The target is ribosome hibernation promotion factor from the PVC group.

Target sequence: MKDNGNMNRIPLQVQFRHMPKSEAIIALVRQEVAGLQKLVAPGSHCEVVIDETQRRHFGGVFEIRIRCAVPGDQVYSAHGNEQSGSHEYLYSAVRDAFCHLRQQLKKNRKKKSRRQRVLEAA

Starting nanobody (VHH) sequence: EVQLVESGGGLVRAGGSLRLSCAASLRTPGLVIYRVGWFRQDPGKEREFVAAISWEGDFTSYPDSVKGRFTISKDNARNAVYLQMNNLKPEDTAVYYCAVRAYNRASRREKVYWGQGTQVTVSS

Nothing here has been measured: all structures and all effects on binding are computed predictions.

The first variant, p.Val32Ile in the binder's CDR1 (numbering is sequential along each chain), is predicted to bind more tightly than the starting design. Valine rests against target Tyr91, and isoleucine keeps that contact while also reaching target Ala24. The extra carbon probably fills a little space between the two helical residues. This variant becomes the current lead.

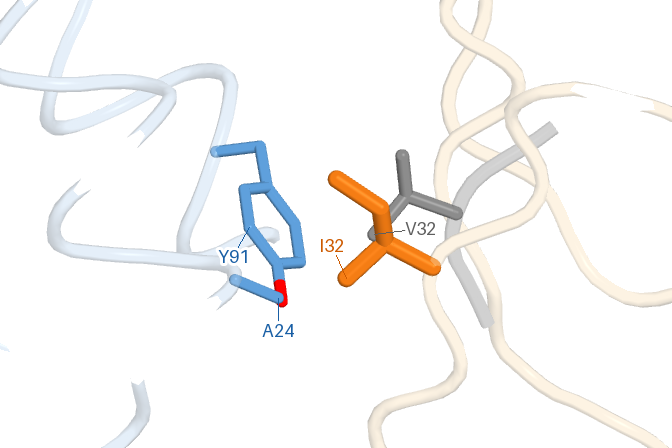
The p.Val32Ile substitution beside target Ala24 and Tyr91, with the old side chain gray, the new one orange and the target's residues blue. These views use one predicted model apiece and draw its polar contacts as dashes; the text goes by what most predictions agree on, which may be fewer bonds.

Next, p.Glu56Leu/p.Ser61Thr/p.Arg105Leu scores below the current lead. Thr61 preserves serine's hydrogen bond to target His57, and position 105 stays peripheral, but Leu56 gives up glutamate's contact with target Pro20. Elsewhere, binder Tyr34 and Arg35 lose hydrogen bonds and binder Asp58 loses its salt bridge to target Arg55, suggesting a disturbed polar network.

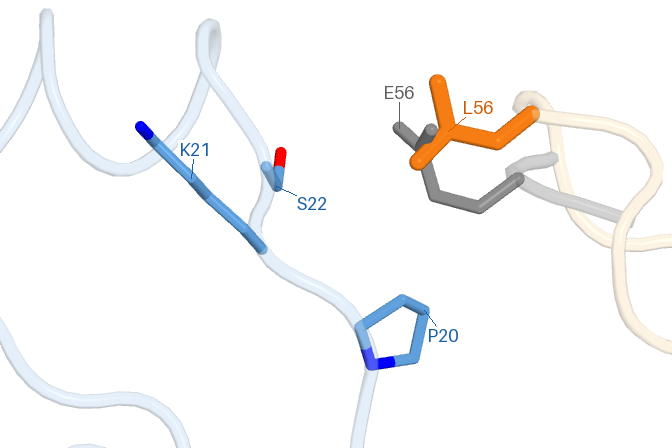
The p.Glu56Leu substitution with target Pro20, Lys21 and Ser22.

With p.Val36Ile, predicted binding is essentially unchanged, and the substitution is not kept. Either side chain only grazes target Phe58, so the added carbon seems to have little to work with.

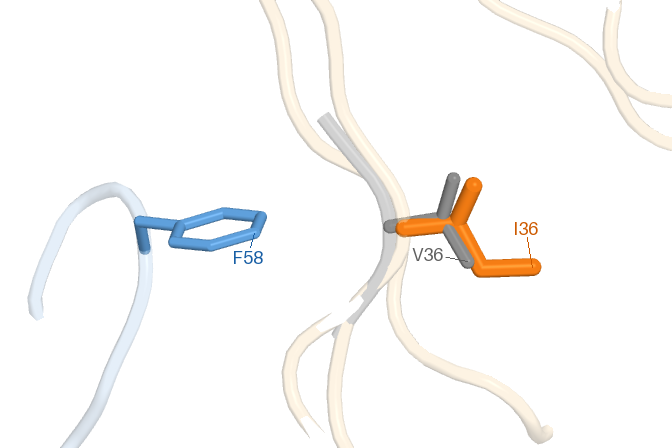
The p.Val36Ile substitution near target Phe58.

The calculation strongly disfavors p.Arg35Ala/p.Asp58Asn. In the current lead, Arg35 forms a salt bridge with target Glu52, lies against target Phe58 and hydrogen-bonds to the backbone of target Gly59, while Asp58 pairs with target Arg55. The variant cannot be placed reliably on the target. Removing both charges plausibly explains this, though their separate costs are unknown.

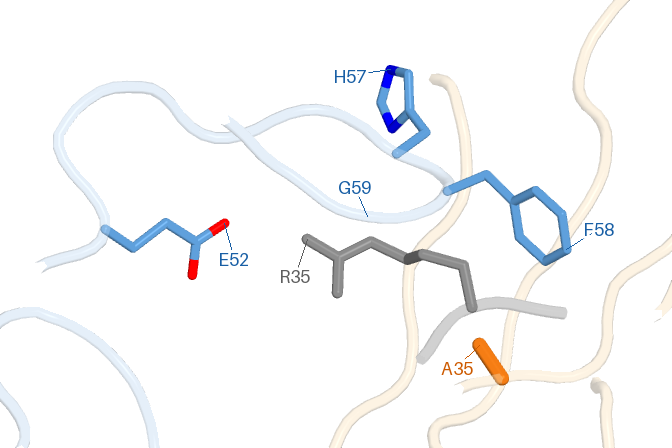
The p.Arg35Ala substitution with target Glu52, His57, Phe58 and Gly59.

Variant p.Tyr34Phe/p.Phe59Ile is predicted to bind much more weakly. Binder Tyr34 sits among target Gly59, Phe62, Leu90 and Tyr91 and hydrogen-bonds to target Glu52, while binder Phe59 lies along target Arg55. No dependable structure emerges for the variant, but it lacks both the tyrosine hydroxyl and an aromatic face suited to arginine, and either could matter.

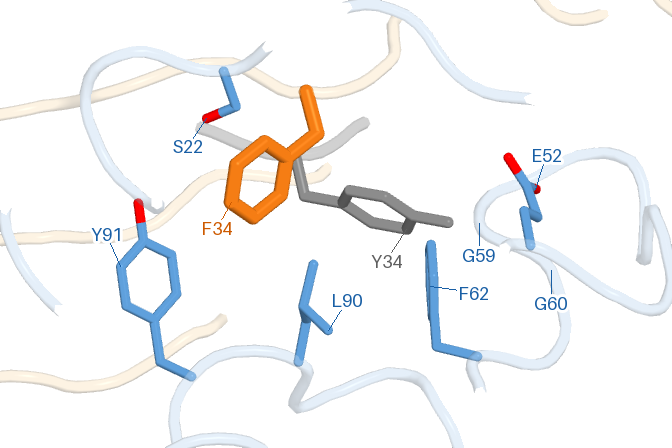
The p.Tyr34Phe substitution among target residues including Glu52, Phe62, Leu90 and Tyr91.

The pair p.Tyr34Phe/p.Ala52Gln is predicted to impair binding. Alongside the loss of the same hydroxyl, a small binder alanine touching target Phe58 gives way to a longer, polar side chain. Crowding of that ring is a reasonable guess, although the variant's position on the target is uncertain.

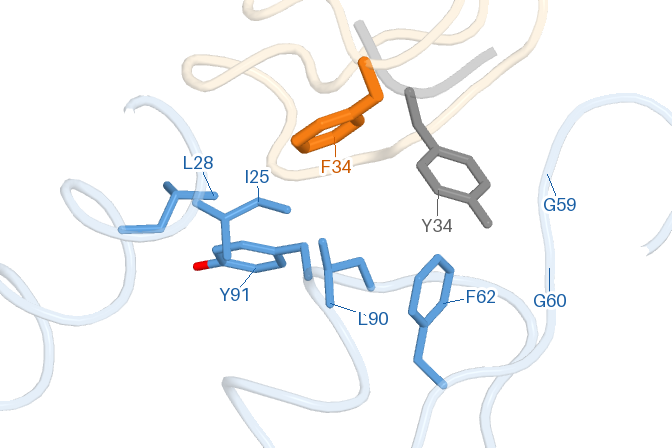
The p.Tyr34Phe substitution with target residues including Ile25, Leu28, Phe62 and Leu90.

For p.Ile32Trp/p.Ser61His/p.Tyr103Leu, the prediction is a severely destabilized complex. Binder Ile32 and Tyr103 both contact target Tyr91 in the current lead, and binder Ser61 hydrogen-bonds to target His57. Enlarging two side chains and removing a ring from the third may spoil the fit, but there is no trustworthy model to show where.

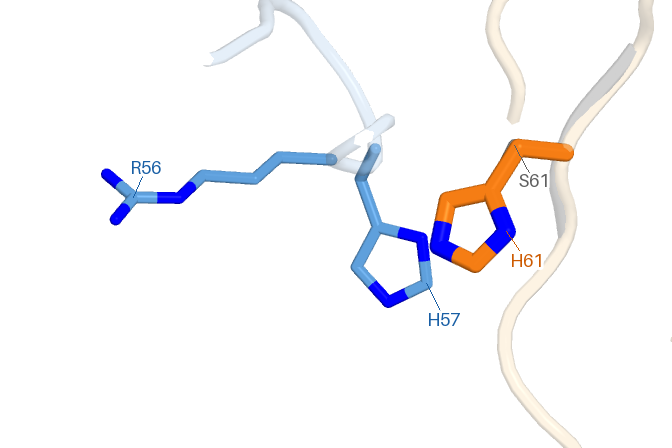
The p.Ser61His substitution near target Arg56 and His57, with the variant laid onto the earlier design's pose.

Variant p.Tyr34Phe/p.Arg101Asn/p.Glu110Gly scores far above the current lead and takes its place. The nanobody shifts on the target. Where Tyr34 bonded to target Glu52, Phe34 settles into a largely nonpolar patch of target Met19, Ser22, Ile25 and Leu90. In CDR3, Asn101 exchanges arginine's hydrogen bonds to the target backbone at Phe58 and Glu88 for bonds to Tyr91 and the His87 backbone. Gly110 surrenders glutamate's hydrogen bonds to target Leu90, Tyr91 and Ser92.

Binder Ile32 now leaves target Tyr91 and meets Glu23, framework Phe39 reaches target His87, and binder Glu56 bonds to the backbone of target Glu23. Releasing the Glu110 anchor may permit a better overall fit, but the gain belongs to the three substitutions together.

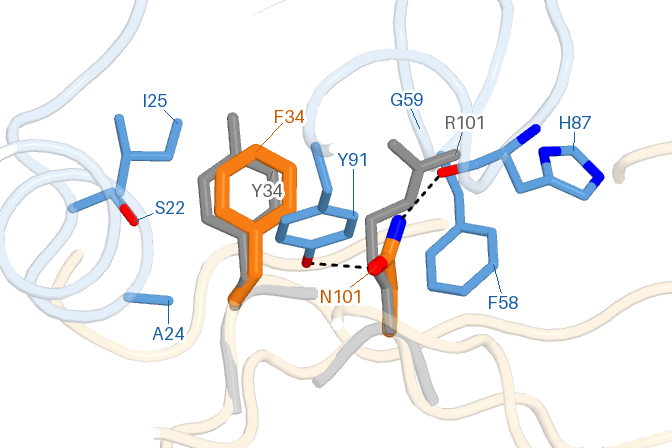
The p.Tyr34Phe and p.Arg101Asn substitutions near target Ser22, Ile25, Phe58, His87 and Tyr91, with the old binder laid onto the new pose.

On this new background, p.Asp58Ser scores about level and is not carried forward. Binder Asp58 has no persistent target partner in the shifted pose, and serine finds none either. Contacts from binder Phe39 to target His87 and from binder Val112 to target Glu88 drop away at no evident cost.

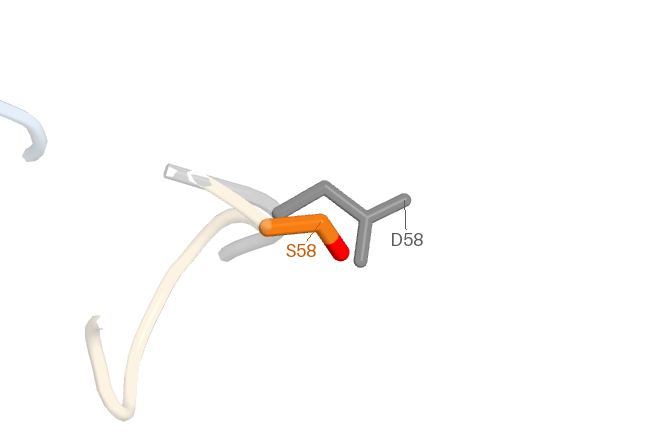
The p.Asp58Ser substitution, with no target residue close enough to be drawn.

The combination p.Asn101Asp/p.Tyr103Val/p.Gly110Val is predicted to impair binding greatly. Binder Tyr103 in the current lead spans target Ala24, Ala27, Leu28, Gln31 and Tyr91, a surface valine is probably too short to cover. Asp101 replaces a hydrogen-bond donor with a negative charge near the target backbone, and Val110 stiffens the binder loop. Any of these could contribute, and the calculation settles on no clear arrangement.

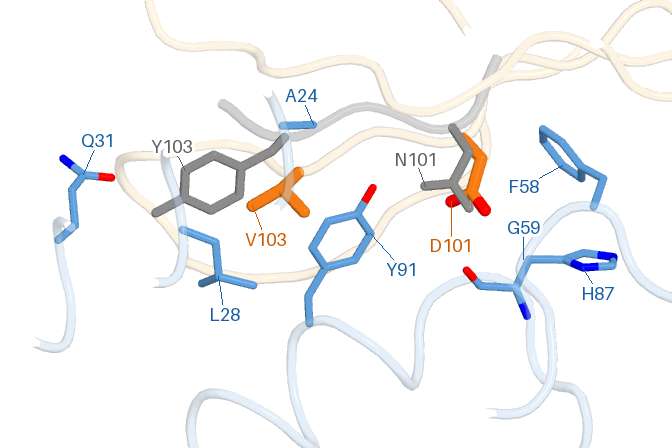
The p.Tyr103Val and p.Asn101Asp substitutions near target Leu28, Gln31, Phe58, His87 and Tyr91, with the variant laid onto the earlier design's pose.

Variant p.Gly37Phe/p.Glu56Ser/p.Phe59Tyr is heavily disfavored by the calculation. Binder Gly37 lies just within reach of target Phe58, where a new ring may not fit. Serine may fall short of glutamate's bond to the target Glu23 backbone, and Tyr59 adds a hydroxyl to a ring lying against target Pro20 and Arg55. Without a reliable complex, these remain guesses.

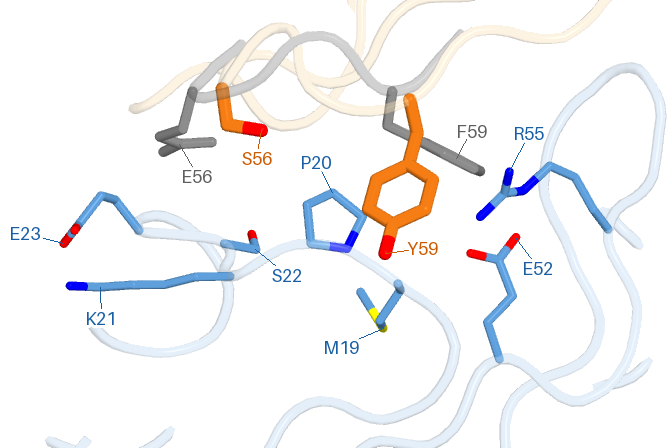
The p.Phe59Tyr and p.Glu56Ser substitutions with target Met19 through Glu23, Glu52 and Arg55.

On its own, p.Tyr103His is predicted to bind far more weakly. Tyrosine bridges the target's Ala24 to Gln31 helical stretch and its Tyr91, and hydrogen-bonds to Gln31. The histidine variant yields no well-defined binding mode, presumably because its smaller, more polar ring cannot match that coverage and reach. Here the effect can be assigned to one position.

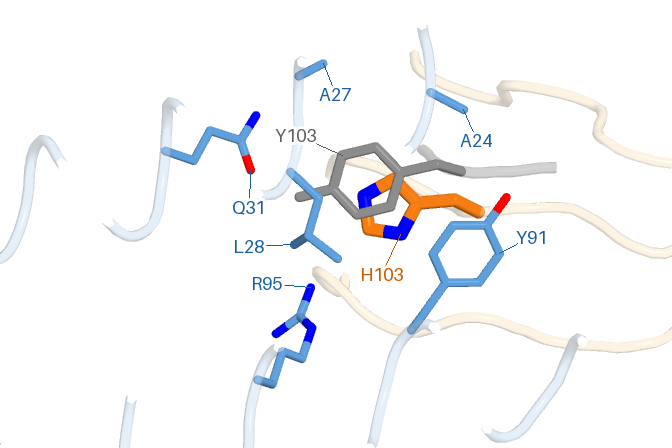
The p.Tyr103His substitution with target Ala24, Ala27, Leu28, Gln31, Tyr91 and Arg95.

The pair p.Gly30Ser/p.Val112Ile is predicted to destabilize the complex. Binder position 30 makes no lasting contact in either form. Ile112 retains valine's contacts with target Phe58, His87 and Glu88, but its backbone no longer hydrogen-bonds to Glu88. The larger side chain may nudge the loop, though an indirect effect of Ser30 is also possible.

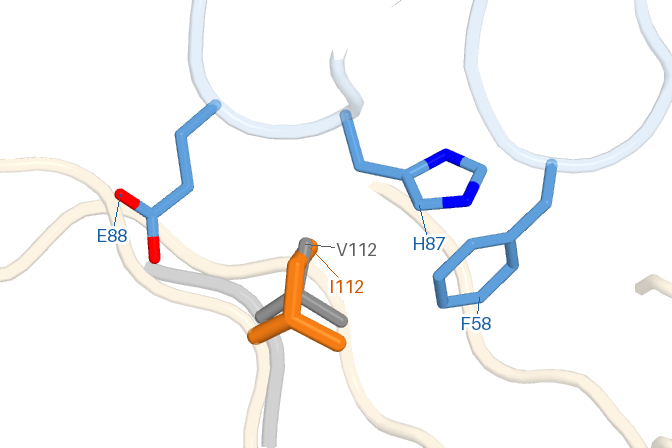
The p.Val112Ile substitution beside target Phe58, His87 and Glu88.

Variant p.Ile32Arg/p.Glu56His scores far below the current lead. Both binder positions face the start of a target helix, Ile32 against Glu23 and Ala24, and Glu56 against Ser22 and Glu23. Arginine might seem a good partner for target Glu23, but it replaces a compact nonpolar contact. The variant's placement is too uncertain to tell which substitution is responsible.

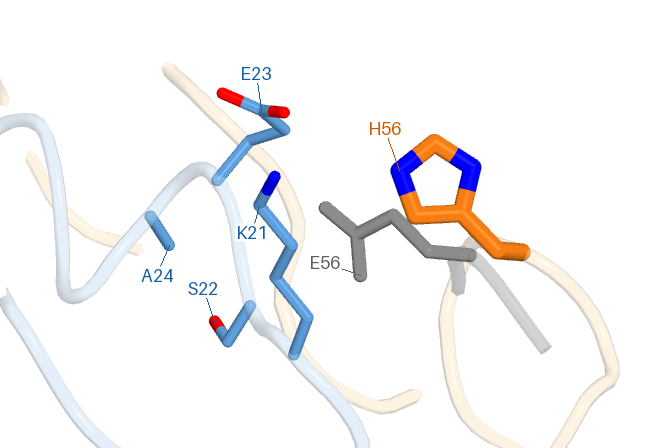
The p.Glu56His substitution near target Lys21 through Ala24, with the variant laid onto the earlier design's pose.

With p.Glu56Leu/p.Gly110Gln, the nanobody is predicted to bind much more weakly. Leu56 loses the bond to target Glu23 and merely brushes target Lys21. Gln110 hydrogen-bonds to the target backbone at Tyr91 and Ser92, much as the original glutamate did. The pose moves too: binder Ile32 returns to target Tyr91, and binder Phe34 leaves target Met19 and Ser22. This resembles the earlier arrangement, suggesting that new hydrogen bonds can accompany a poorer overall fit.

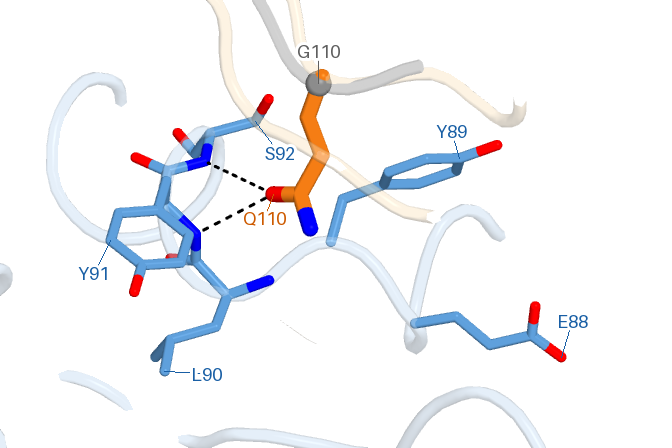
The p.Gly110Gln substitution near target Glu88 through Ser92, with the old binder laid onto the new pose.

The reversion p.Phe34Tyr is strongly disfavored by the calculation. Tyrosine still meets target Ser22, Ile25 and Leu90 but loses Met19, and the backbone bond from binder Val112 to target Glu88 disappears. The hydroxyl seems poorly suited to this mostly nonpolar patch. Phenylalanine is thus preferred in this background, although its earlier pairings show that it does not guarantee a gain in every setting.

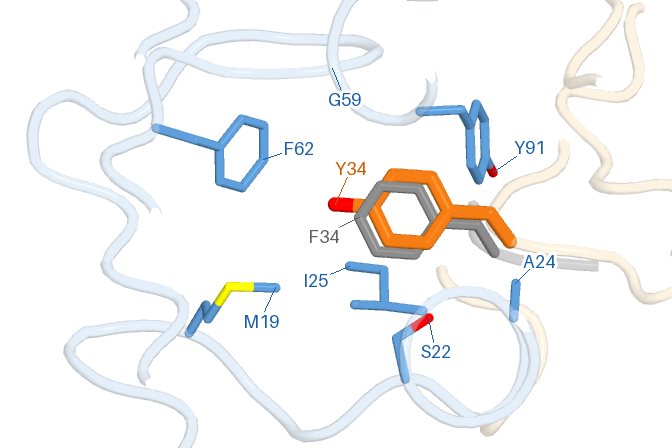
The p.Phe34Tyr substitution with target residues including Met19, Ser22, Ile25 and Phe62.

Variant p.Glu56Gly/p.Ser61Trp is predicted to improve binding and becomes the current lead. Ser61 hardly reached target Arg55, whereas Trp61 lies against it and hydrogen-bonds to the backbone of target His57. Gly56 gives up the bond to target Glu23, binder Ser54 gains contact with target Pro20, and binder Arg35 comes close to the similarly charged target Arg55. A broad indole ring suits arginine and may outweigh these costs, but neither substitution is tested alone.

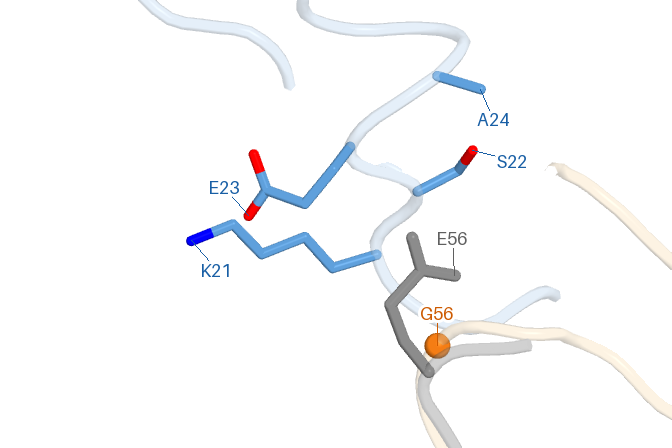
The p.Glu56Gly substitution with target Lys21, Ser22, Glu23 and Ala24.

The best design overall is therefore p.Val32Ile/p.Tyr34Phe/p.Glu56Gly/p.Ser61Trp/p.Arg101Asn/p.Glu110Gly. It is predicted to bind far more tightly than the starting nanobody, and its interface is modelled with confidence.

Final sequence: EVQLVESGGGLVRAGGSLRLSCAASLRTPGLIIFRVGWFRQDPGKEREFVAAISWGGDFTWYPDSVKGRFTISKDNARNAVYLQMNNLKPEDTAVYYCAVNAYNRASRRGKVYWGQGTQVTVSS

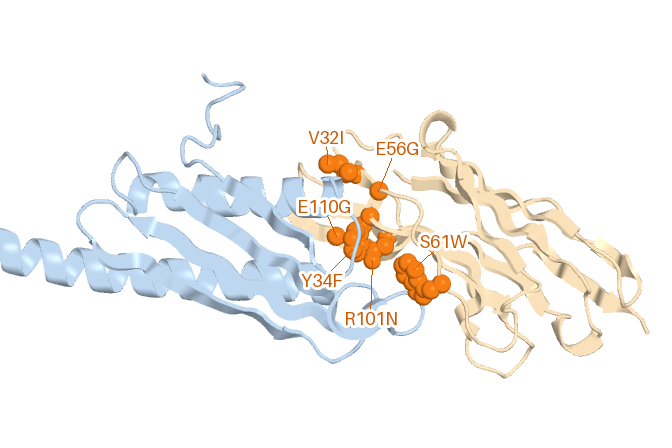
The whole final complex, with the target pale blue, the binder pale orange and the side chains that differ from the start as orange spheres.

Against this target, the predictions favor well-matched aromatic side chains. The clearest evidence, from single substitutions, is for phenylalanine at binder position 34, against target Met19, Ile25 and Leu90, and tyrosine at 103, across the target's helical surface around Gln31 and Tyr91. Isoleucine is preferred to valine at binder position 32, at least in the original pose. Combined substitutions support a short, neutral amide at 101, glycine at 110, and tryptophan at 61 together with glycine at 56.

The favored design also keeps target Phe58 surrounded by binder Arg35, Phe39, Phe49, Ala52, Ala99, Asn101 and Val112, with Arg35 supplying a positive charge for target Glu52 and binder Phe59 a ring for target Pro20 and Arg55. In the final pose, the predictions argue against a hydroxyl on binder ring 34 or a smaller residue at 103. More tentatively, because these changes come in groups, they discourage added bulk at binder positions 37, 52 and 112, a charge at 32 or 101, removal of Arg35, and a side chain at 110 that could tie the loop back into its earlier arrangement.